# Mutating a minibinder against an Oligoflexus Hpt domain

The target is an Hpt domain-containing protein from Oligoflexus.

Target sequence: MNAPAFDLNPLLEAVSGDRETMSQVISIFISSTRADVDALRDAIAKNDSKAVKSTAHHLKGSLLEMNAKALVTLALKLEQLGAAQQLAEAYPLWQELDVKLRSLVAVLNETEYRRTA

Starting binder: DEEDDEEDEEDEEELRRFREKMRRKQYRVYEIAYKHPGMTEADRKLLERVFEIMLRMFGGPDDDDDIYENFRRKAEEAFDELERIARRLARQ

Structure prediction before any mutation:
Amino acid sequence: MNAPAFDLNPLLEAVSGDRETMSQVISIFISSTRADVDALRDAIAKNDSKAVKSTAHHLKGSLLEMNAKALVTLALKLEQLGAAQQLAEAYPLWQELDVKLRSLVAVLNETEYRRTA
Amino acid sequence: DEEDDEEDEEDEEELRRFREKMRRKQYRVYEIAYKHPGMTEADRKLLERVFEIMLRMFGGPDDDDDIYENFRRKAEEAFDELERIARRLARQ
């Protein structure tokens, strides 16, 4: 499994080790980042640079909470391409981001926080 | 001219309505956090930290373009989860 590096320890500390709260926060992360990646694809297809910039910005914020540095870098590049109105280069970056996010989510779903009840 | 501003006024009204809806959702969480007899001080602090995490994940308001629908849907879902966390803590 080629999941990107991430670090959940700061998040677990922030929720005082409450495992059910941790599970609910991870659920928010998974649904929000999936929605952002899908919206990015649609915005790229529509050549909507403002939507790419804004959606990538929000996705970057979510990825920072997981310390997923490789994914943060990809989101930042997409944000920069949106700001520059240069979407011709965006789709390959989006594809890499989508693959890496799917890998991250697969690993997150295997943690003890996603296997409760 | 008034006609030239019609599209901008509609977008601003949609953002205003979204923000009001989110304030109402936040107020429901506040009522649980501070008025529900099952909430302890530790529970309130935990809920506050979760809220801060969510704010960092979603950023502030301000982006005023056509991605609002995606952002609005995920923000509403996140606040609904925040309310579920609050109700769970209050029941324990």
């Amino acid at each position: 499994m080629n999941a990107p590096a991430f670090d959940l320890n700061p998040l677990l500390e922030a929720v005082s080790g409450d495992r059910e709260t941790m599970s609910q926060v991870i659920s928010i992360f998974i649904s929000s980042t999936r929605a952002d990646v899908d919206a990015l694809r649609d915005a790229i297809a529509k050549n909507d640079s403002k939507a790419v910039k804004s959606t990538a910005h929000h996705l970057k914020g979510s990825l920072l909470e997981m310390n997923a540095k490789a994914l943060v870098t990809l989101a930042l590049k997409l944000e920069q391409l949106g700001a520059a109105q240069q979407l011709a280069e965006a789709y390959p970056l989006w594809q890499e981001l989508d693959v890496k996010l799917r890998s991250l989510v697969a690993v997150l779903n295997e943690t003890e926080y996603r296997r409760t009840a | 001219d008034e006609e030239d501003d019609e599209e901008d006024e509609e977008d601003e009204e949609e953002l205003r309505r979204f923000r009001e809806k989110m304030r109402r959702k936040q107020y429901r969480v506040y009522e649980i956090a501070y008025k529900h007899p099952g909430m302890t001080e530790a529970d309130r602090k935990l809920l506050e930290r979760v809220f801060e995490i969510m704010l960092r994940m979603f950023g502030g308001p301000d982006d005023d373009d056509d991605i609002y629908e995606n952002f609005r849907r995920k923000a509403e879902e996140a606040f609904d989860e925040l309310e579920r966390i609050a109700r769970r803590l209050a029941r324990q």

All structures and binding effects here are computational predictions, not experimental measurements.

## Trial 1: Y30->E + M57->I + R91->A

The starting binder is the first template. Its M57, in helix 2, packs against target I28, F29, S62 and E65, while Y30 and R91 make no lasting contact. The predicted change in binding is a large decrease.

I57 keeps a backbone hydrogen bond with target S62 and still meets E65, but loses I28 and F29. The shorter, branched side chain probably cannot reach this hydrophobic patch, although the other mutations may contribute.

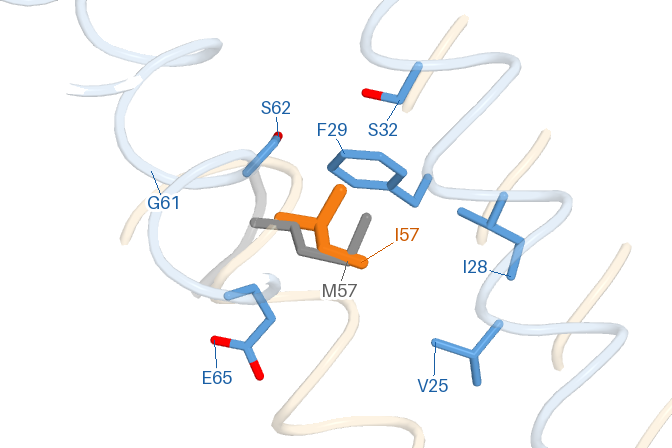
M57->I near target I28, F29, S62 and E65, with the old side chain gray, the new one orange and target residues blue. Throughout, dashed lines are the polar contacts of just the one model drawn; the discussion ignores those that don't recur across predictions.

## Trial 2: R17->Q + M54->F + D66->E

Binder M54, in helix 2, rests on target I28; R17 and D66 have no steady partner. On this prediction, the mutations would strengthen binding, and the variant becomes the template.

F54 covers target V25 as well as I28, and binder F58 gains a backbone hydrogen bond with target H58. The ring plausibly buries more nonpolar surface, though its effect is not isolated.

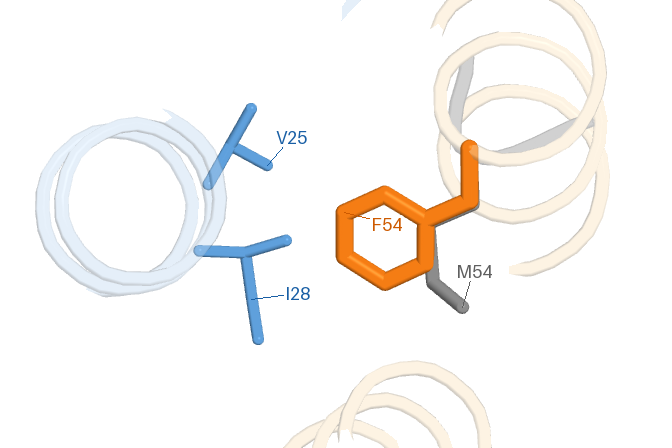
M54->F beside target V25 and I28.

## Trial 3: F54->Y + R56->D + M57->L

In helix 2, binder F54 and M57 cover the hydrophobic patch, and R56 forms a salt bridge with target E65. Once these mutations are in the sequence, predicted affinity is far lower.

No reliable complex emerges. Aspartate could repel target E65, tyrosine may bring a hydroxyl onto nonpolar surface, and leucine lacks methionine's reach.

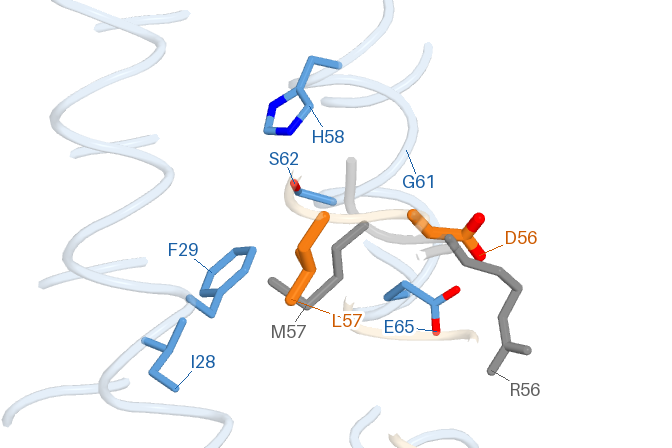
M57->L and R56->D near target I28, F29, S62 and E65.

## Trial 4: D62->N + N70->K + K74->T

In helix 3, binder N70 hydrogen-bonds to target D36 and touches A39, while K74 lies against S32 and forms a salt bridge with D36. Loop residue D62 has no steady contact. With these mutations, the complex is expected to form much less readily.

K70 lies against target A51 instead, and T74 only grazes S32 and H58. Leaving target D36 without these partners is the likely cost.

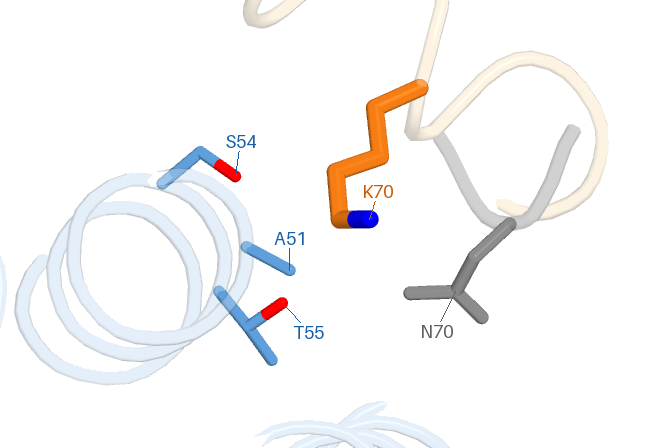
N70->K near target A51, S54 and T55, with the old binder laid onto the new pose.

## Trial 5: G59->P + I85->N + R88->E

Binder G59, in the loop, makes a backbone hydrogen bond with target H57. In helix 3, I85 touches target Q24, and R88 pairs with acidic D18 and E20 while hydrogen-bonding to T21 and Q24. The binder bearing these mutations is predicted to stick far worse than the template.

Its placement is uncertain. Reversing a charge beside target carboxylates probably causes repulsion, and proline may distort the loop.

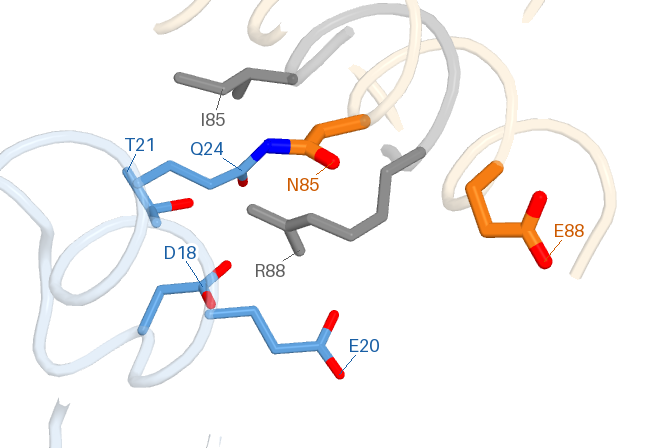
I85->N and R88->E near target D18, E20, T21 and Q24, with the variant laid onto the earlier pose.

## Trial 6: R56->H + E81->Y + L89->Y

Binder R56 pairs with target E65. In helix 3, E81 hydrogen-bonds to target Q24 and lies against I28, while L89 brushes D18. The computed effect on binding is a steep decrease.

The binder shifts position. H56 offers target E65 a hydrogen bond in place of the salt bridge, and Y81 merely packs against Q24. New hydrogen bonds from Y89 to target D18 and T21 apparently cannot compensate.

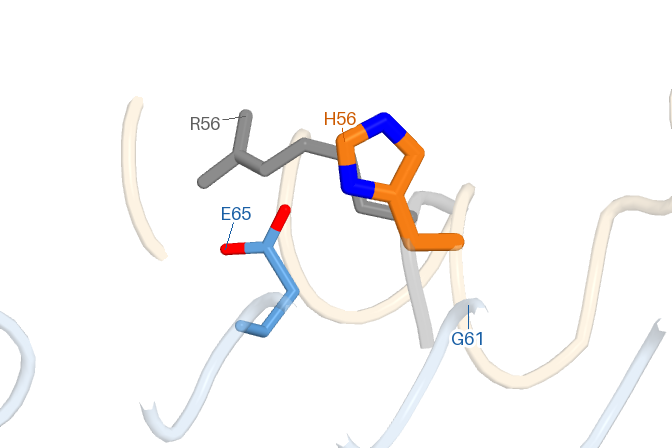
R56->H beside target G61 and E65.

## Trial 7: D4->E + M22->A + Y68->D

Binder Y68, in the loop, leans on target A51 and S54; D4 and M22, in helix 1, make no lasting contact. On this prediction, binding would be about the same, and the template stays.

D68 only skims target T55, and the hydrogen bonds from binder F58 to target H58 and binder D65 to target S54 disappear. Those bonds and the tyrosine's packing therefore seem dispensable.

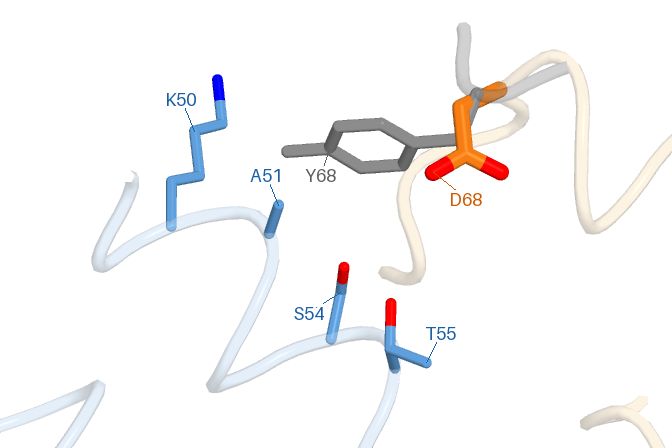
Y68->D near target K50, A51, S54 and T55.

## Trial 8: R56->N + Y68->W + E77->I

Binder R56 holds target E65, Y68 meets A51 and S54, and E77, in helix 3, lightly touches I28 and S31. Once the mutations are in place, modelled affinity is much lower.

N56 hydrogen-bonds to target E65 but carries no charge, W68 finds no steady partner, and I77 grazes I28. Since Y68 seemed dispensable, the missing salt bridge is the likelier cause, perhaps with binder D65's lost hold on target H58.

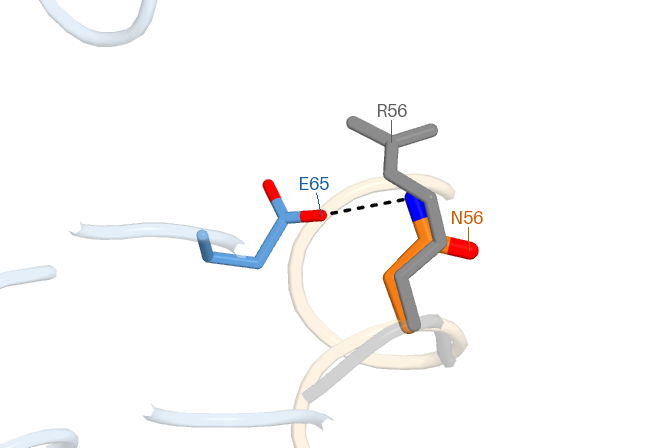
R56->N beside target E65.

## Trial 9: G59->S + Y68->Q + E81->M

Binder G59 bonds through its backbone to target H57, Y68 rests on A51 and S54, and E81 hydrogen-bonds to Q24. If the binder takes these mutations, its complex is predicted to form far less readily.

S59 and Q68 lose their contacts. M81 packs against target Q24 and I28 without the hydrogen bond, and binder M57 slips off I28. Both the lost polar pairing and a loop deprived of glycine's flexibility may matter.

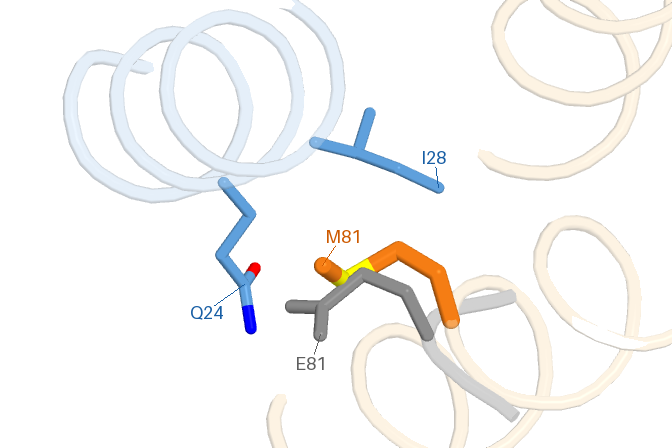
E81->M beside target Q24 and I28.

## Trial 10: D63->W + F71->Q + E81->V

Binder F71, in helix 3, packs against target H58, and E81 meets Q24 and I28. Loop residue D63 has no steady partner in this template. The mutated binder is expected to stick worse than the template.

W63 stays free, while Q71 keeps target H58 and adds a hydrogen bond to D36. V81 preserves the packing but cannot hydrogen-bond to target Q24, and binder D65 loses its bond to target H58. These losses may outweigh the gain.

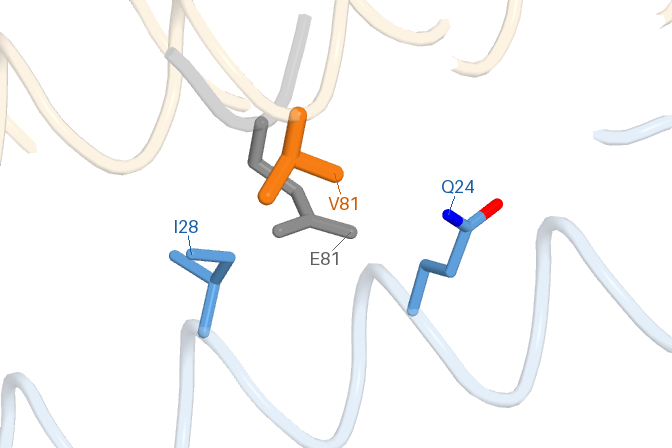
E81->V beside target Q24 and I28.

## Trial 11: I53->W + M57->Y + D65->S

In helix 2, binder I53 touches target L11 and E65, and M57 reaches I28 and F29. Loop residue D65 hydrogen-bonds to target S54 and H58. The predicted change in binding is a large decrease.

W53 spreads onto target V25, I28 and F29, while Y57 turns toward S32, D36 and H58, and S65 loses contact. The binder shifts, and its R49 releases target A14 and S16. The bulky rings probably win their contacts at the expense of the overall fit.

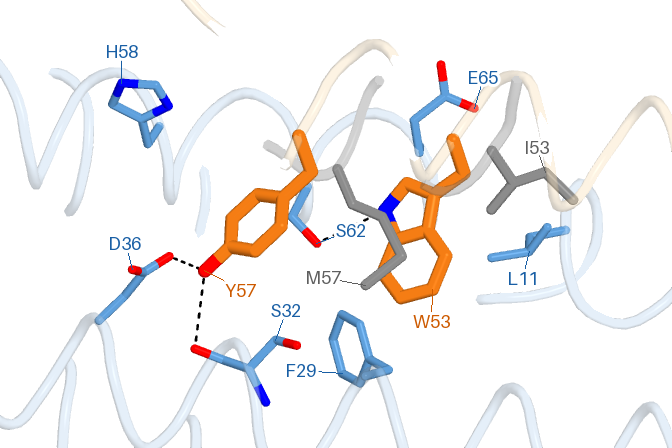
M57->Y and I53->W near target L11, F29, S32, D36 and H58.

## Trial 12: R49->S + R56->K + F71->Y

Binder R49, in helix 2, hydrogen-bonds to target S16 and the backbone of A14. R56 pairs with target E65, and F71 rests on H58. On this prediction, the mutations would make binding much weaker.

S49 keeps target A14 but loses S16, while Y71 adds hydrogen bonds to S54 and T55. K56, though positive, touches target E65 without a salt bridge, suggesting that arginine's length and shape matter alongside its charge.

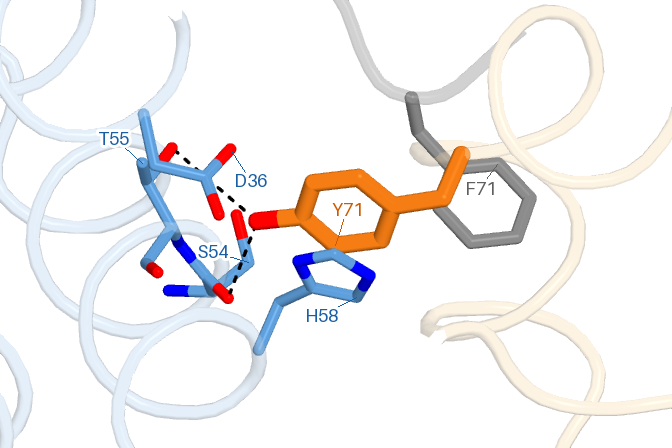
F71->Y near target D36, S54, T55 and H58.

## Trial 13: L46->K + R49->K + M57->Y

Along helix 2, binder L46 packs against target V15 and D18, R49 holds A14 and S16, and M57 sits on I28 and F29. Once these mutations are in the sequence, expected affinity is far lower.

The binder finds no dependable position. Tyrosine may again fit poorly at 57, while the lysines may serve less well against nonpolar target V15 and in hydrogen bonding.

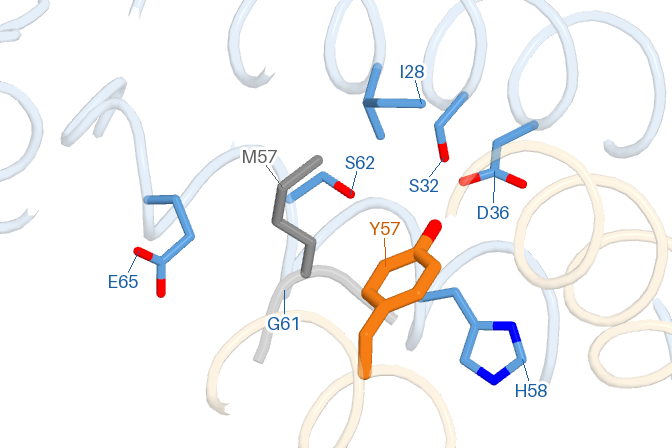
M57->Y near target I28, S32, D36 and H58, with the variant laid onto the earlier pose.

## Trial 14: L55->V + F58->V + G60->E

In helix 2, binder L55 has no steady contact, and F58 holds target H58 only by a backbone hydrogen bond. Loop residue G60 brushes target H57 and H58. With these mutations, the complex is predicted to form more readily, and the variant becomes the template.

V58 keeps the backbone bond, V55 and E60 make no lasting contact, and binder K74 gains packing against target A35. These small differences do not clearly explain the gain.

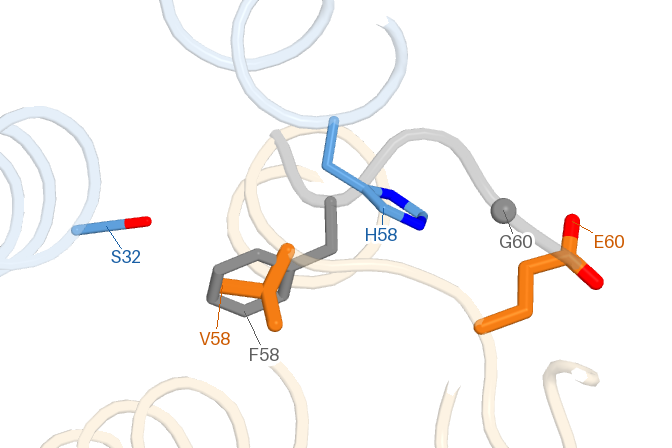
F58->V and G60->E near target S32 and H58.

## Trial 15: I53->L + N70->K + E81->G

Binder I53 touches target L11 and E65, N70 hydrogen-bonds to D36 beside A35 and A39, and E81 holds Q24. The binder bearing these mutations is modelled as sticking far worse than the template.

L53 adds target V25, but K70 and G81 lose their hydrogen bonds, as does binder R49. Extra packing apparently cannot replace these polar links, and glycine may also loosen helix 3.

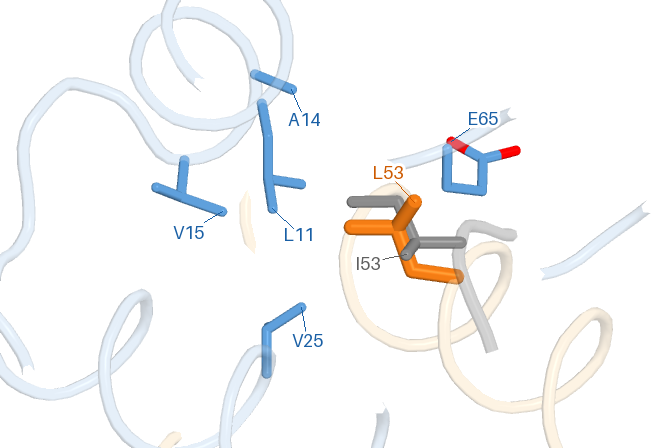
I53->L near target L11, A14, V15, V25 and E65.

## Trial 16: E81->L + R88->N + L89->A

In helix 3, binder E81 bonds to target Q24, R88 pairs with D18 and E20, and L89 skims D18. The computed effect on binding is a sharp decrease.

No trustworthy arrangement appears. Asparagine is short and neutral, and leucine's side chain cannot hydrogen-bond, so this end of the helix probably loses its anchorage.

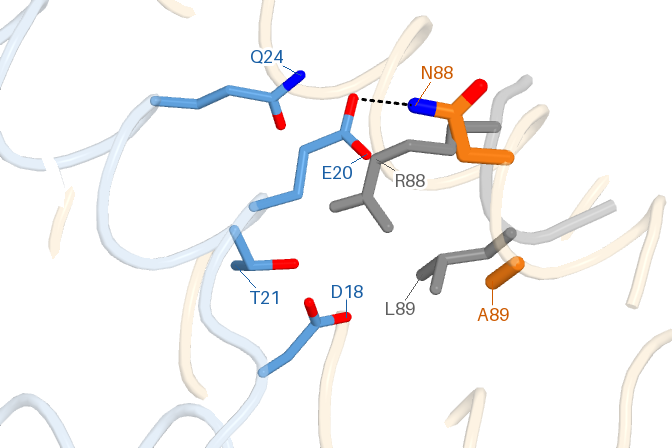
R88->N and L89->A near target D18, E20, T21 and Q24.

## Trial 17: M57->E + E77->R + R88->H

Binder M57 lies on target I28 and F29, E77 now hydrogen-bonds to S31, and R88 engages D18 and E20. On this prediction, the mutations would greatly weaken binding.

The complex cannot be modelled with confidence. Glutamate would put a charge on the hydrophobic patch near acidic target E65, and mostly neutral histidine is probably a poor substitute for arginine.

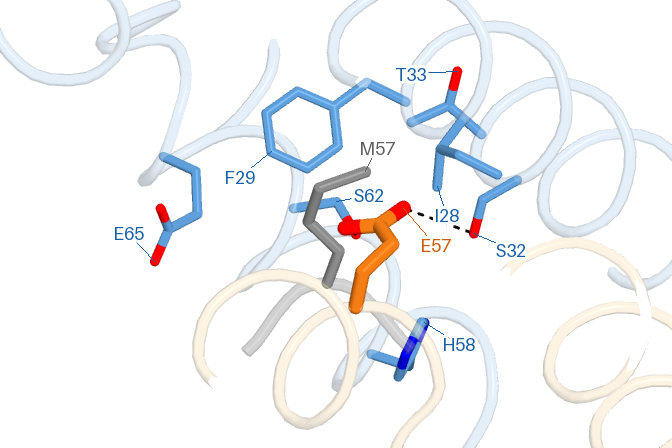
M57->E near target I28, F29, S62 and E65.

## The resulting design

The best design comes from trial 14 and carries R17->Q + M54->F + L55->V + F58->V + G60->E + D66->E. It is predicted to bind better than the starting binder, with a confidently modelled interface.

Final binder: DEEDDEEDEEDEEELRQFREKMRRKQYRVYEIAYKHPGMTEADRKLLERVFEIFVRMVGEPDDDDEIYENFRRKAEEAFDELERIARRLARQ

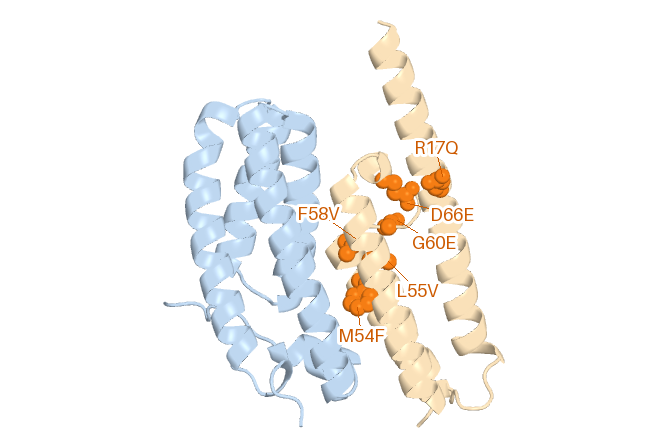
The final complex, with the target pale blue, the binder pale orange and side chains that differ from the start as orange spheres.

## What this target wants

Because mutations always came in groups, preferences at single positions are inferences. The predictions favor close-fitting nonpolar side chains on binder helix 2: flexible M57 against target I28 and F29, aromatic F54 over V25 and I28, I53 against L11, and L46 against V15. Valine suffices at binder position 58.

Around this core, they favor arginines facing the target's acidic residues, binder R56 at E65 and R88 at D18 and E20. Binder K74 and N70 supply a positive charge and a hydrogen bond to target D36. Binder E81 hydrogen-bonds to target Q24, and R49 to A14 and S16.

The predictions argue against replacing M57, shortening or neutralizing the arginines, removing the polar group at binder position 81, or crowding the core with large rings at 53 and 57. Binder Y68 and the helix 1 positions 4, 17 and 22 appear more tolerant.